Q: What are the target and the starting design?

A: The target is the flagellar secretion chaperone FliS from Atribacterota: MNAYMNVVRSYKQNDIDTSSPLRLVVLLYDGAIRFFQLSEKAYSEGDTGKARMYILRAEKIILELLSSLNFEEGGEIAENLANLYRFIIGHCAEINETKYREIIGANCKILTGLREAWSQLEREPNPE

The starting design is an 80-residue minibinder: MSILSPSMMKIIADLAIDLVEVAVEQAMESDDEDAKKEAKKKQKKFDKLLDEYNDEKDDEKKLEKLLAMVDIVEELWEMQ

Predicted structure:
Amino acid sequence: MNAYMNVVRSYKQNDIDTSSPLRLVVLLYDGAIRFFQLSEKAYSEGDTGKARMYILRAEKIILELLSSLNFEEGGEIAENLANLYRFIIGHCAEINETKYREIIGANCKILTGLREAWSQLEREPNPE
Amino acid sequence: MSILSPSMMKIIADLAIDLVEVAVEQAMESDDEDAKKEAKKKQKKFDKLLDEYNDEKDDEKKLEKLLAMVDIVEELWEMQ
Repeated sequence: MNAYMNVVRSYKQNDIDTSSPLRLVVLLYDGAIRFFQLSEKAYSEGDTGKARMYILRAEKIILELLSSLNFEEGGEIAENLANLYRFIIGHCAEINETKYREIIGANCKILTGLREAWSQLEREPNPE
Repeated sequence: MSILSPSMMKIIADLAIDLVEVAVEQAMESDDEDAKKEAKKKQKKFDKLLDEYNDEKDDEKKLEKLLAMVDIVEELWEMQ
């Protein structure tokens, strides 16, 4: 069924119910989204150096998320996340004048969807 | 049982530092004197928490201080 639910059920309820680790993961997504948005703003204002700095900061967050994945417990979900993170990183490497807004928009859309999925996992009641 | 590795806690702390810096820079660019004052007050509170976080040896207390740092980031974000 849902590999996430199996992983959550293998932890003690009170450890998962604090939700503190999940909140920090959501912050990582929100931080990356914010840096991509700040990059687009800096680019539109002609500050290409600042725009590049924000891309690199966002990319660093995604790289750390990728490196932190637990494939043994996460299974297919962890593999799907890895593919999405690698896709985002590839977009950062290919960003250019003609596709700047398109690439940032695509990356932010993916990250927003992932953030909402993580937030929903945090709010789901644990089985008893 | 910890989901957070020591490297992940460091990344979150570094992210919090970066986000506070960005938020304060943006507040200083506004004409709102109350926002400038509040942003500097929150930055001082953040810096104190960061020092306590760096000195903390107990993993559970260290996580608590990290979460308090994140609270300040979110407060600054809401001011934007």

All structures and outcomes here are model predictions, untested by experiment.

Q: How does the binder sit?

A: Its first helix lays Ile12, Leu15 and Leu19 along a mostly nonpolar strip that includes target Leu24, Leu28 and Phe35. On its third helix, Asp71 and Glu74 form salt bridges with target Arg23, and Trp77 rests against target Arg34. Each step alters the binder and is compared with the parent sequence, the best design so far.

Q: What does Ser7→Arg do?

A: It is superior by the score and enters the parent sequence. The serine, on the first helix, has no lasting contact. Arginine reaches target Glu64 for a salt bridge and hydrogen-bonds to target Ser67, so its length and positive charge probably account for the gain.

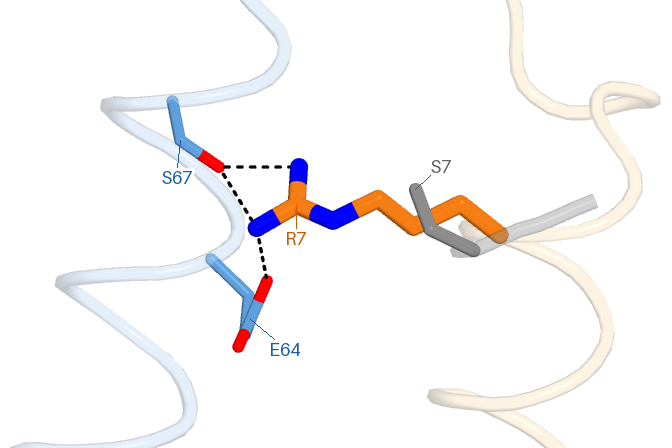
Ser7→Arg beside target Glu64 and Ser67, with the old side chain gray, the new one orange and target residues blue. Here and below, any dashes link polar atoms that lie close in one sampled model; only those that persist from model to model count as bonds in the text.

Q: And Leu4→Ile, in the opening loop?

A: By the score, this swap is inferior. Leucine leans on target Pro21, while isoleucine also meets target Ser20 and Leu24. However, binder Ile3 loses target Val25, so the earlier branch in the side chain may unsettle the loop.

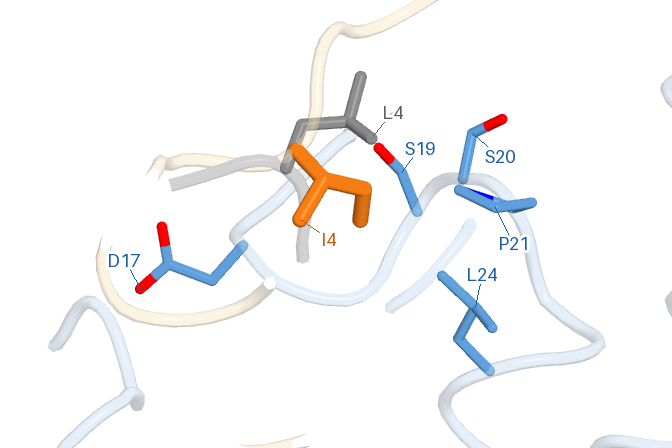
Leu4→Ile near target Ser20, Pro21 and Leu24.

Q: What about Gln26→Arg with Leu67→Glu?

A: The pair is inferior by the score. On the first helix, Arg26 settles against target Leu38, which the glutamine only grazes. On the third, Glu67 gives up the leucine's packing against target Leu24. A charge beside that nonpolar residue may be costly, but the two effects cannot be separated.

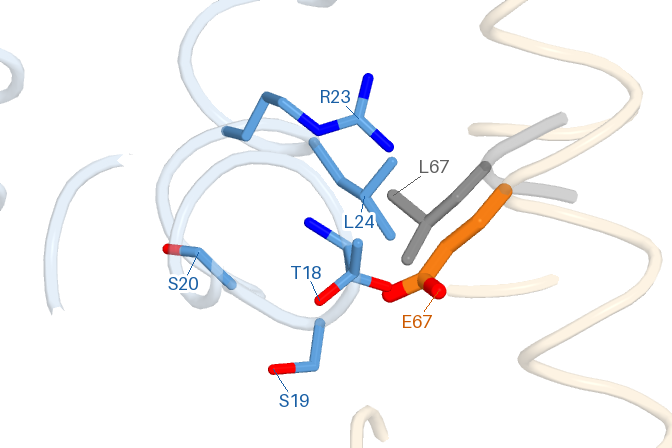
Leu67→Glu near target Ser19, Ser20, Arg23 and Leu24.

Q: How does Leu67→Thr fare?

A: This version is superior by the score and becomes the parent sequence. The small, uncharged threonine only brushes target Leu24, which binder Val70 now meets. Binder Glu74 loses its bridge to target Arg23, and binder Glu60 and Glu74 approach the like charges of target Asp17 and Asp30. These contacts leave the gain unexplained.

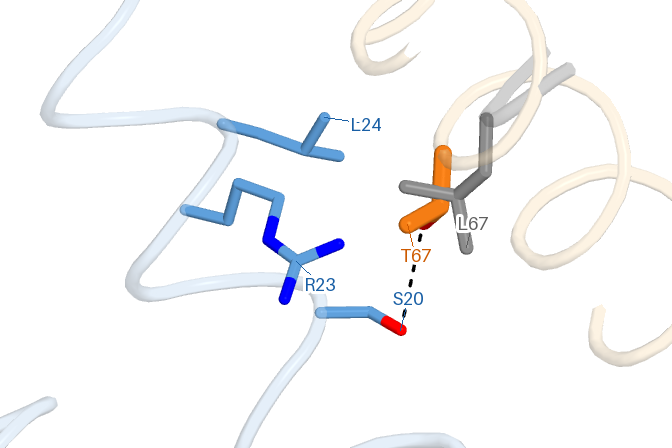
Leu67→Thr near target Ser20, Arg23 and Leu24.

Q: What comes of Trp77→Phe?

A: The result is inferior by the score. Both rings lie against target Arg34, but the binder shifts its position. Tryptophan's broader face plausibly makes a better seat for the arginine.

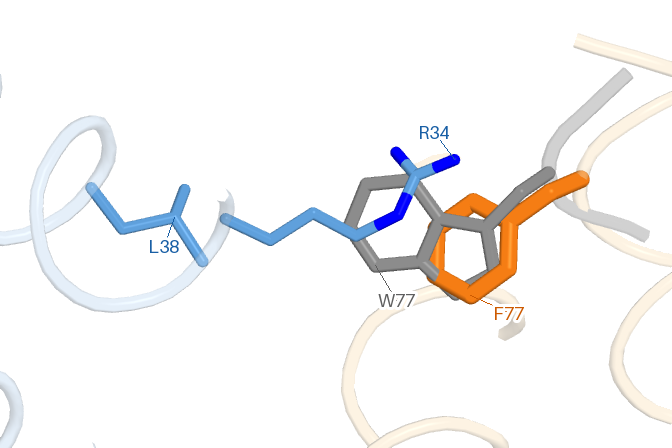
Trp77→Phe near target Arg34 and Leu38.

Q: And Ser5→Thr, in the opening loop?

A: By the score it is inferior. Neither residue holds on to the target. Binder Glu74 regains its bridge to target Arg23 and both like-charge pairings disappear, so the contacts do not account for the drop.

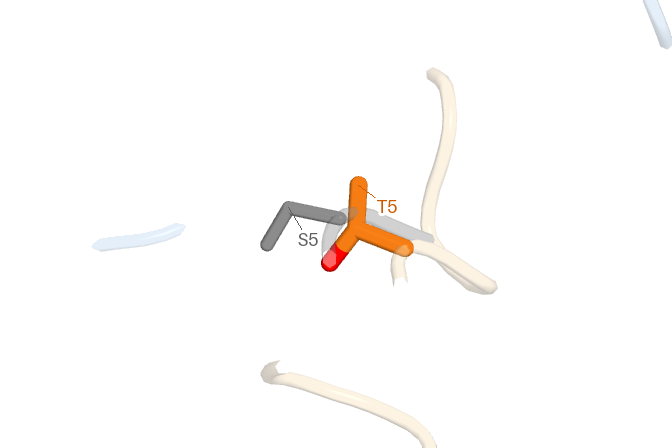
Ser5→Thr, with no target residue near enough to draw.

Q: What about Leu63→Ile with Leu76→Thr, on the third helix?

A: Together they are inferior by the score. Position 63 skims target Leu24 either way, losing a faint touch on target Pro21, and position 76 has no steady partner. Both new residues suit helices less well than leucine, a possible cause that singles out neither.

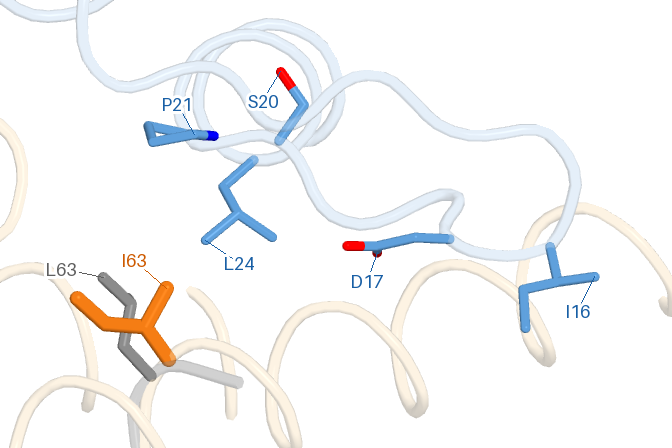
Leu63→Ile near target Pro21 and Leu24.

Q: What happens with Met1→Ile and Arg7→Glu?

A: That design is far inferior by the score. The first residue has no stable contact in either form. Glu7 loses the arginine's links to target Glu64 and Ser67 and brings negative charge to an acidic spot. It is the likelier culprit, though the swaps come together.

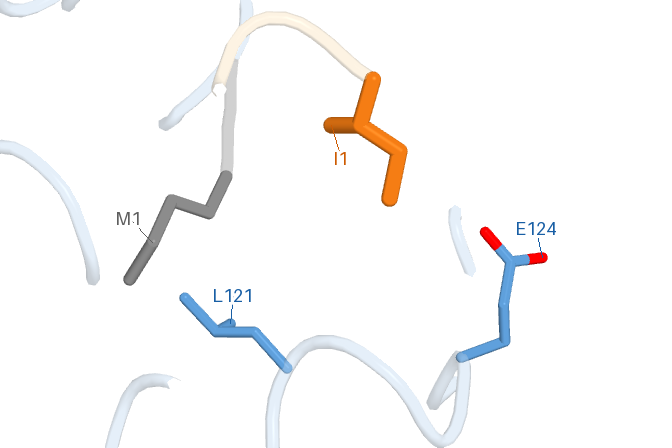
Met1→Ile near target Leu121 and Glu124, with the old binder laid onto the new pose.

Q: How about Ile11→Tyr with the binder's Glu64→His?

A: The combination is superior by the score, and both swaps carry forward. Ile11, on the first helix, packs only against target Glu64, whereas the larger tyrosine also spans target Leu28, Lys60 and Ile61. Binder Met8 and Val73 gain contacts, while binder Leu15 loses some. Binder position 64, on the third helix, has no steady contact before or after. The ring is thus the more visible explanation, but histidine's removal of a negative charge could contribute.

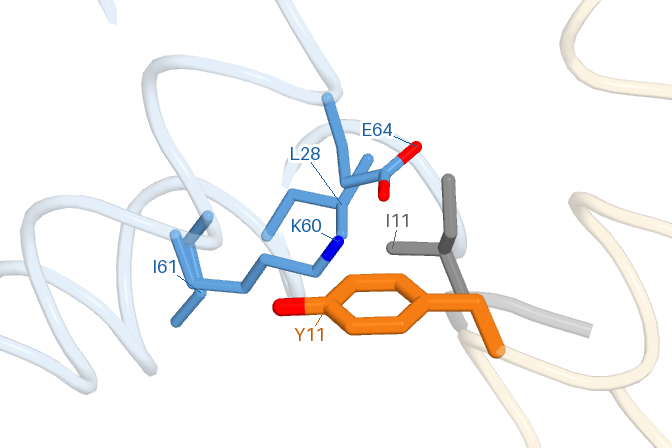
Ile11→Tyr among target Leu28, Lys60, Ile61 and Glu64.

Q: What does Ile12→Phe do?

A: It proves inferior by the score. Phenylalanine meets the same target Leu24 and Leu28, but the binder moves, and its Tyr11 loses target Lys60 and Ile61. The ring seems too bulky for this spot.

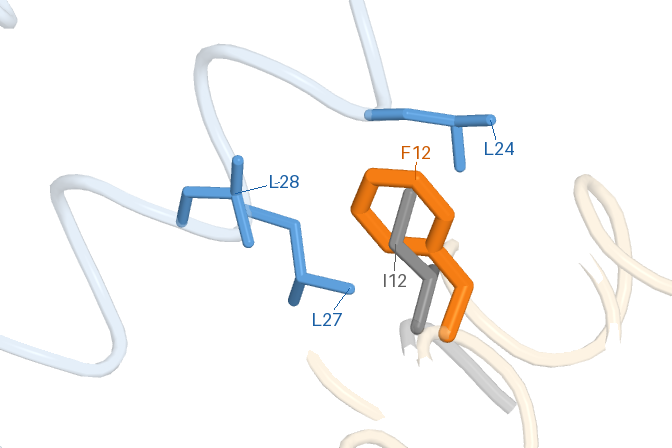
Ile12→Phe against target Leu24, Leu27 and Leu28.

Q: And Trp77→Gln?

A: By the score, glutamine is far inferior. It scarcely reaches target Arg34, where tryptophan packs, and binder Val73 loses target Leu27. Taken with the phenylalanine result, this suggests that a large aromatic surface supports this end of the interface.

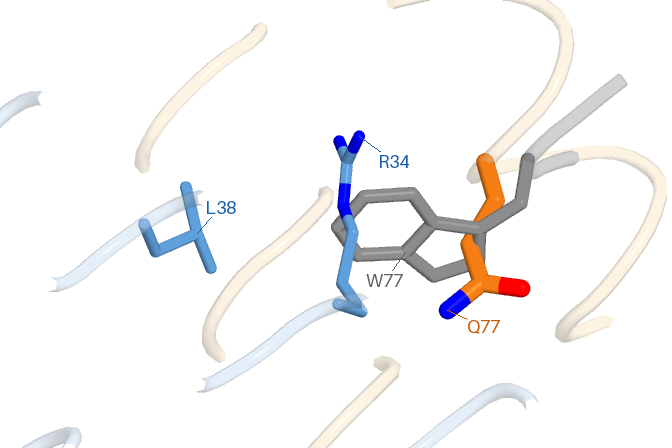
Trp77→Gln near target Arg34 and Leu38.

Q: What about Val70→Ala, on the third helix?

A: Alanine is superior by the score and joins the parent sequence. Valine contacts target Leu24 and Leu27, and alanine keeps only Leu27. A smaller side chain that favors helices may sit more comfortably here, although the contacts alone show no advantage.

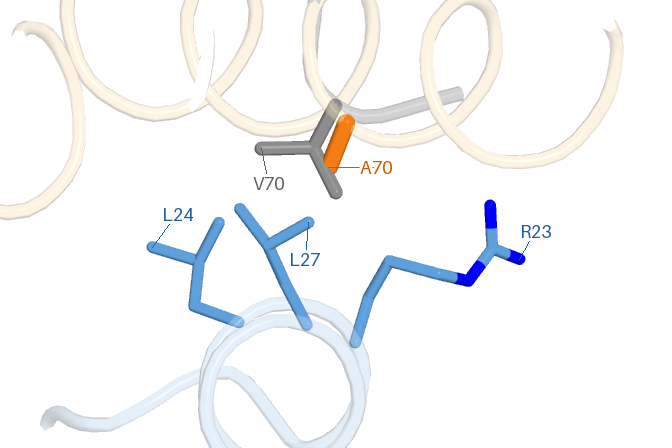
Val70→Ala near target Arg23, Leu24 and Leu27.

Q: How does Ser5→Thr fare in this parent sequence?

A: It is about level by the score and is not kept. Again neither residue engages the target, so the earlier penalty appears to depend on the surrounding design.

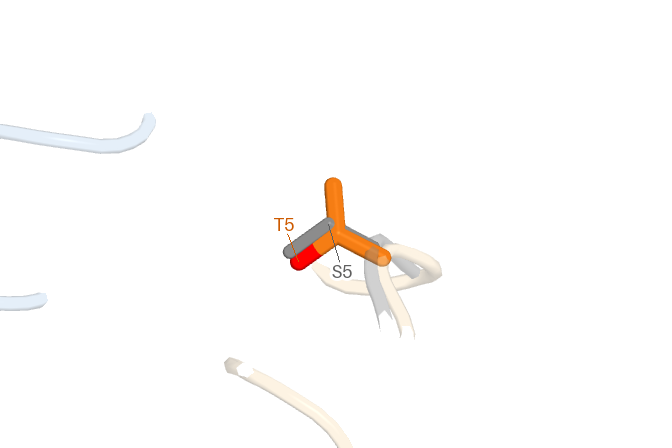
Ser5→Thr, with no target residue within drawing range.

Q: And Leu63→Ile alone?

A: The score is essentially unchanged, and leucine stays. Both side chains rest on target Pro21, which seems to accept either shape. This does not pin the earlier loss on Leu76→Thr, since the parent sequence has changed.

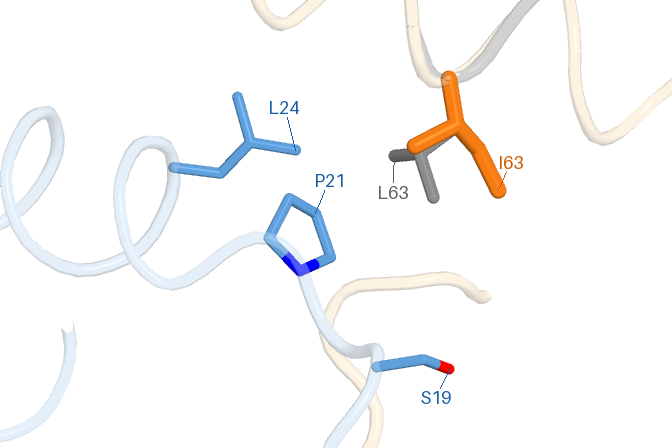
Leu63→Ile near target Ser19, Pro21 and Leu24.

Q: What follows from Tyr11→Ala?

A: The design is inferior by the score. Alanine keeps target Glu64 but cannot reach Leu28, Lys60 or Ile61. Binder Leu15 regains contacts, while binder Met8, Thr67 and Ala70 lose some. This supports a role for the ring, independent of binder His64.

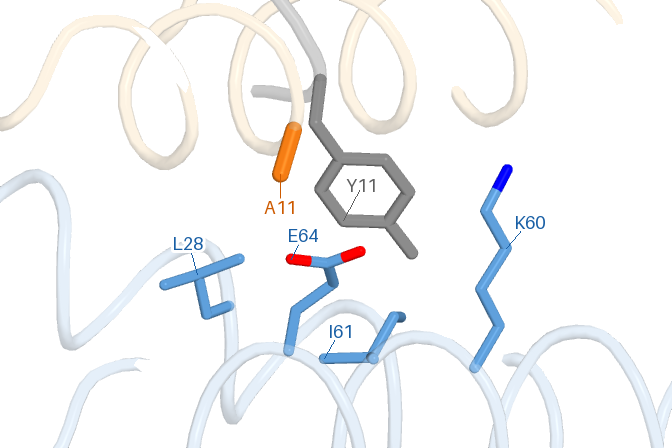
Tyr11→Ala near target Leu28, Lys60, Ile61 and Glu64.

Q: And Glu78→Asp, late in the third helix?

A: It roughly ties by the score and is not adopted. Neither acid has a steady target partner, so shortening the side chain probably matters little.

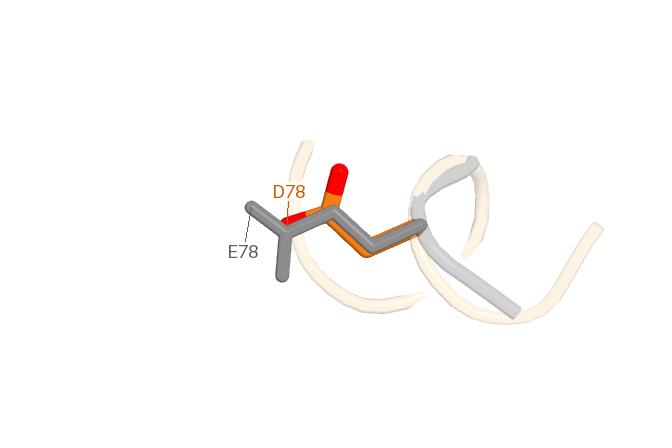
Glu78→Asp, with no target residue close enough to show.

Q: Which design is best overall?

A: The one carrying Ser7→Arg, Ile11→Tyr, Glu64→His, Leu67→Thr and Val70→Ala: MSILSPRMMKYIADLAIDLVEVAVEQAMESDDEDAKKEAKKKQKKFDKLLDEYNDEKDDEKKLHKLTAMADIVEELWEMQ

It is far superior to the start by the score, and its interface is predicted with confidence.

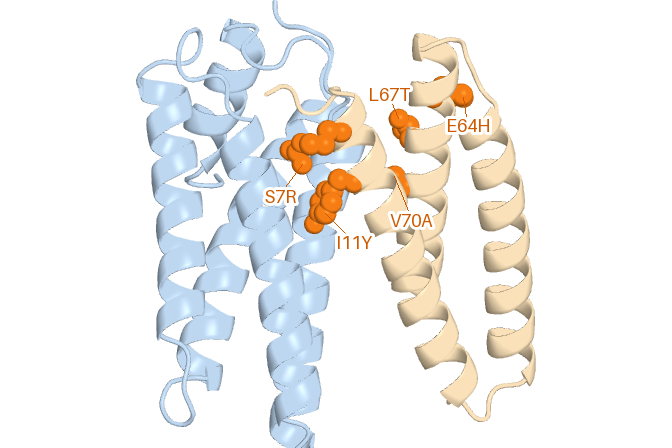
The final complex, with the target pale blue, the binder pale orange and side chains that differ from the start as orange spheres.

Q: What does this target want from a binder?

A: The predictions favor a nonpolar center, with binder Ile12, Leu15 and Leu19 covering target Leu24, Leu28 and Phe35, and small residues, Thr67 and Ala70, facing target Arg23 and Leu27. They favor aromatic bulk at two binder positions: Tyr11 across target Leu28, Lys60 and Ile61, and Trp77 against target Arg34. Binder Arg7 supplies a positive partner for target Glu64. Binder Asp18 and Asp71 also pair with target Arg57 and Arg23, though no swap probes them.

On the binder, the predictions argue against shrinking positions 11 or 77, placing phenylalanine at 12 or using isoleucine at 4. Glutamate at 7 or 67 also looks unfavorable, though each appears only alongside another swap.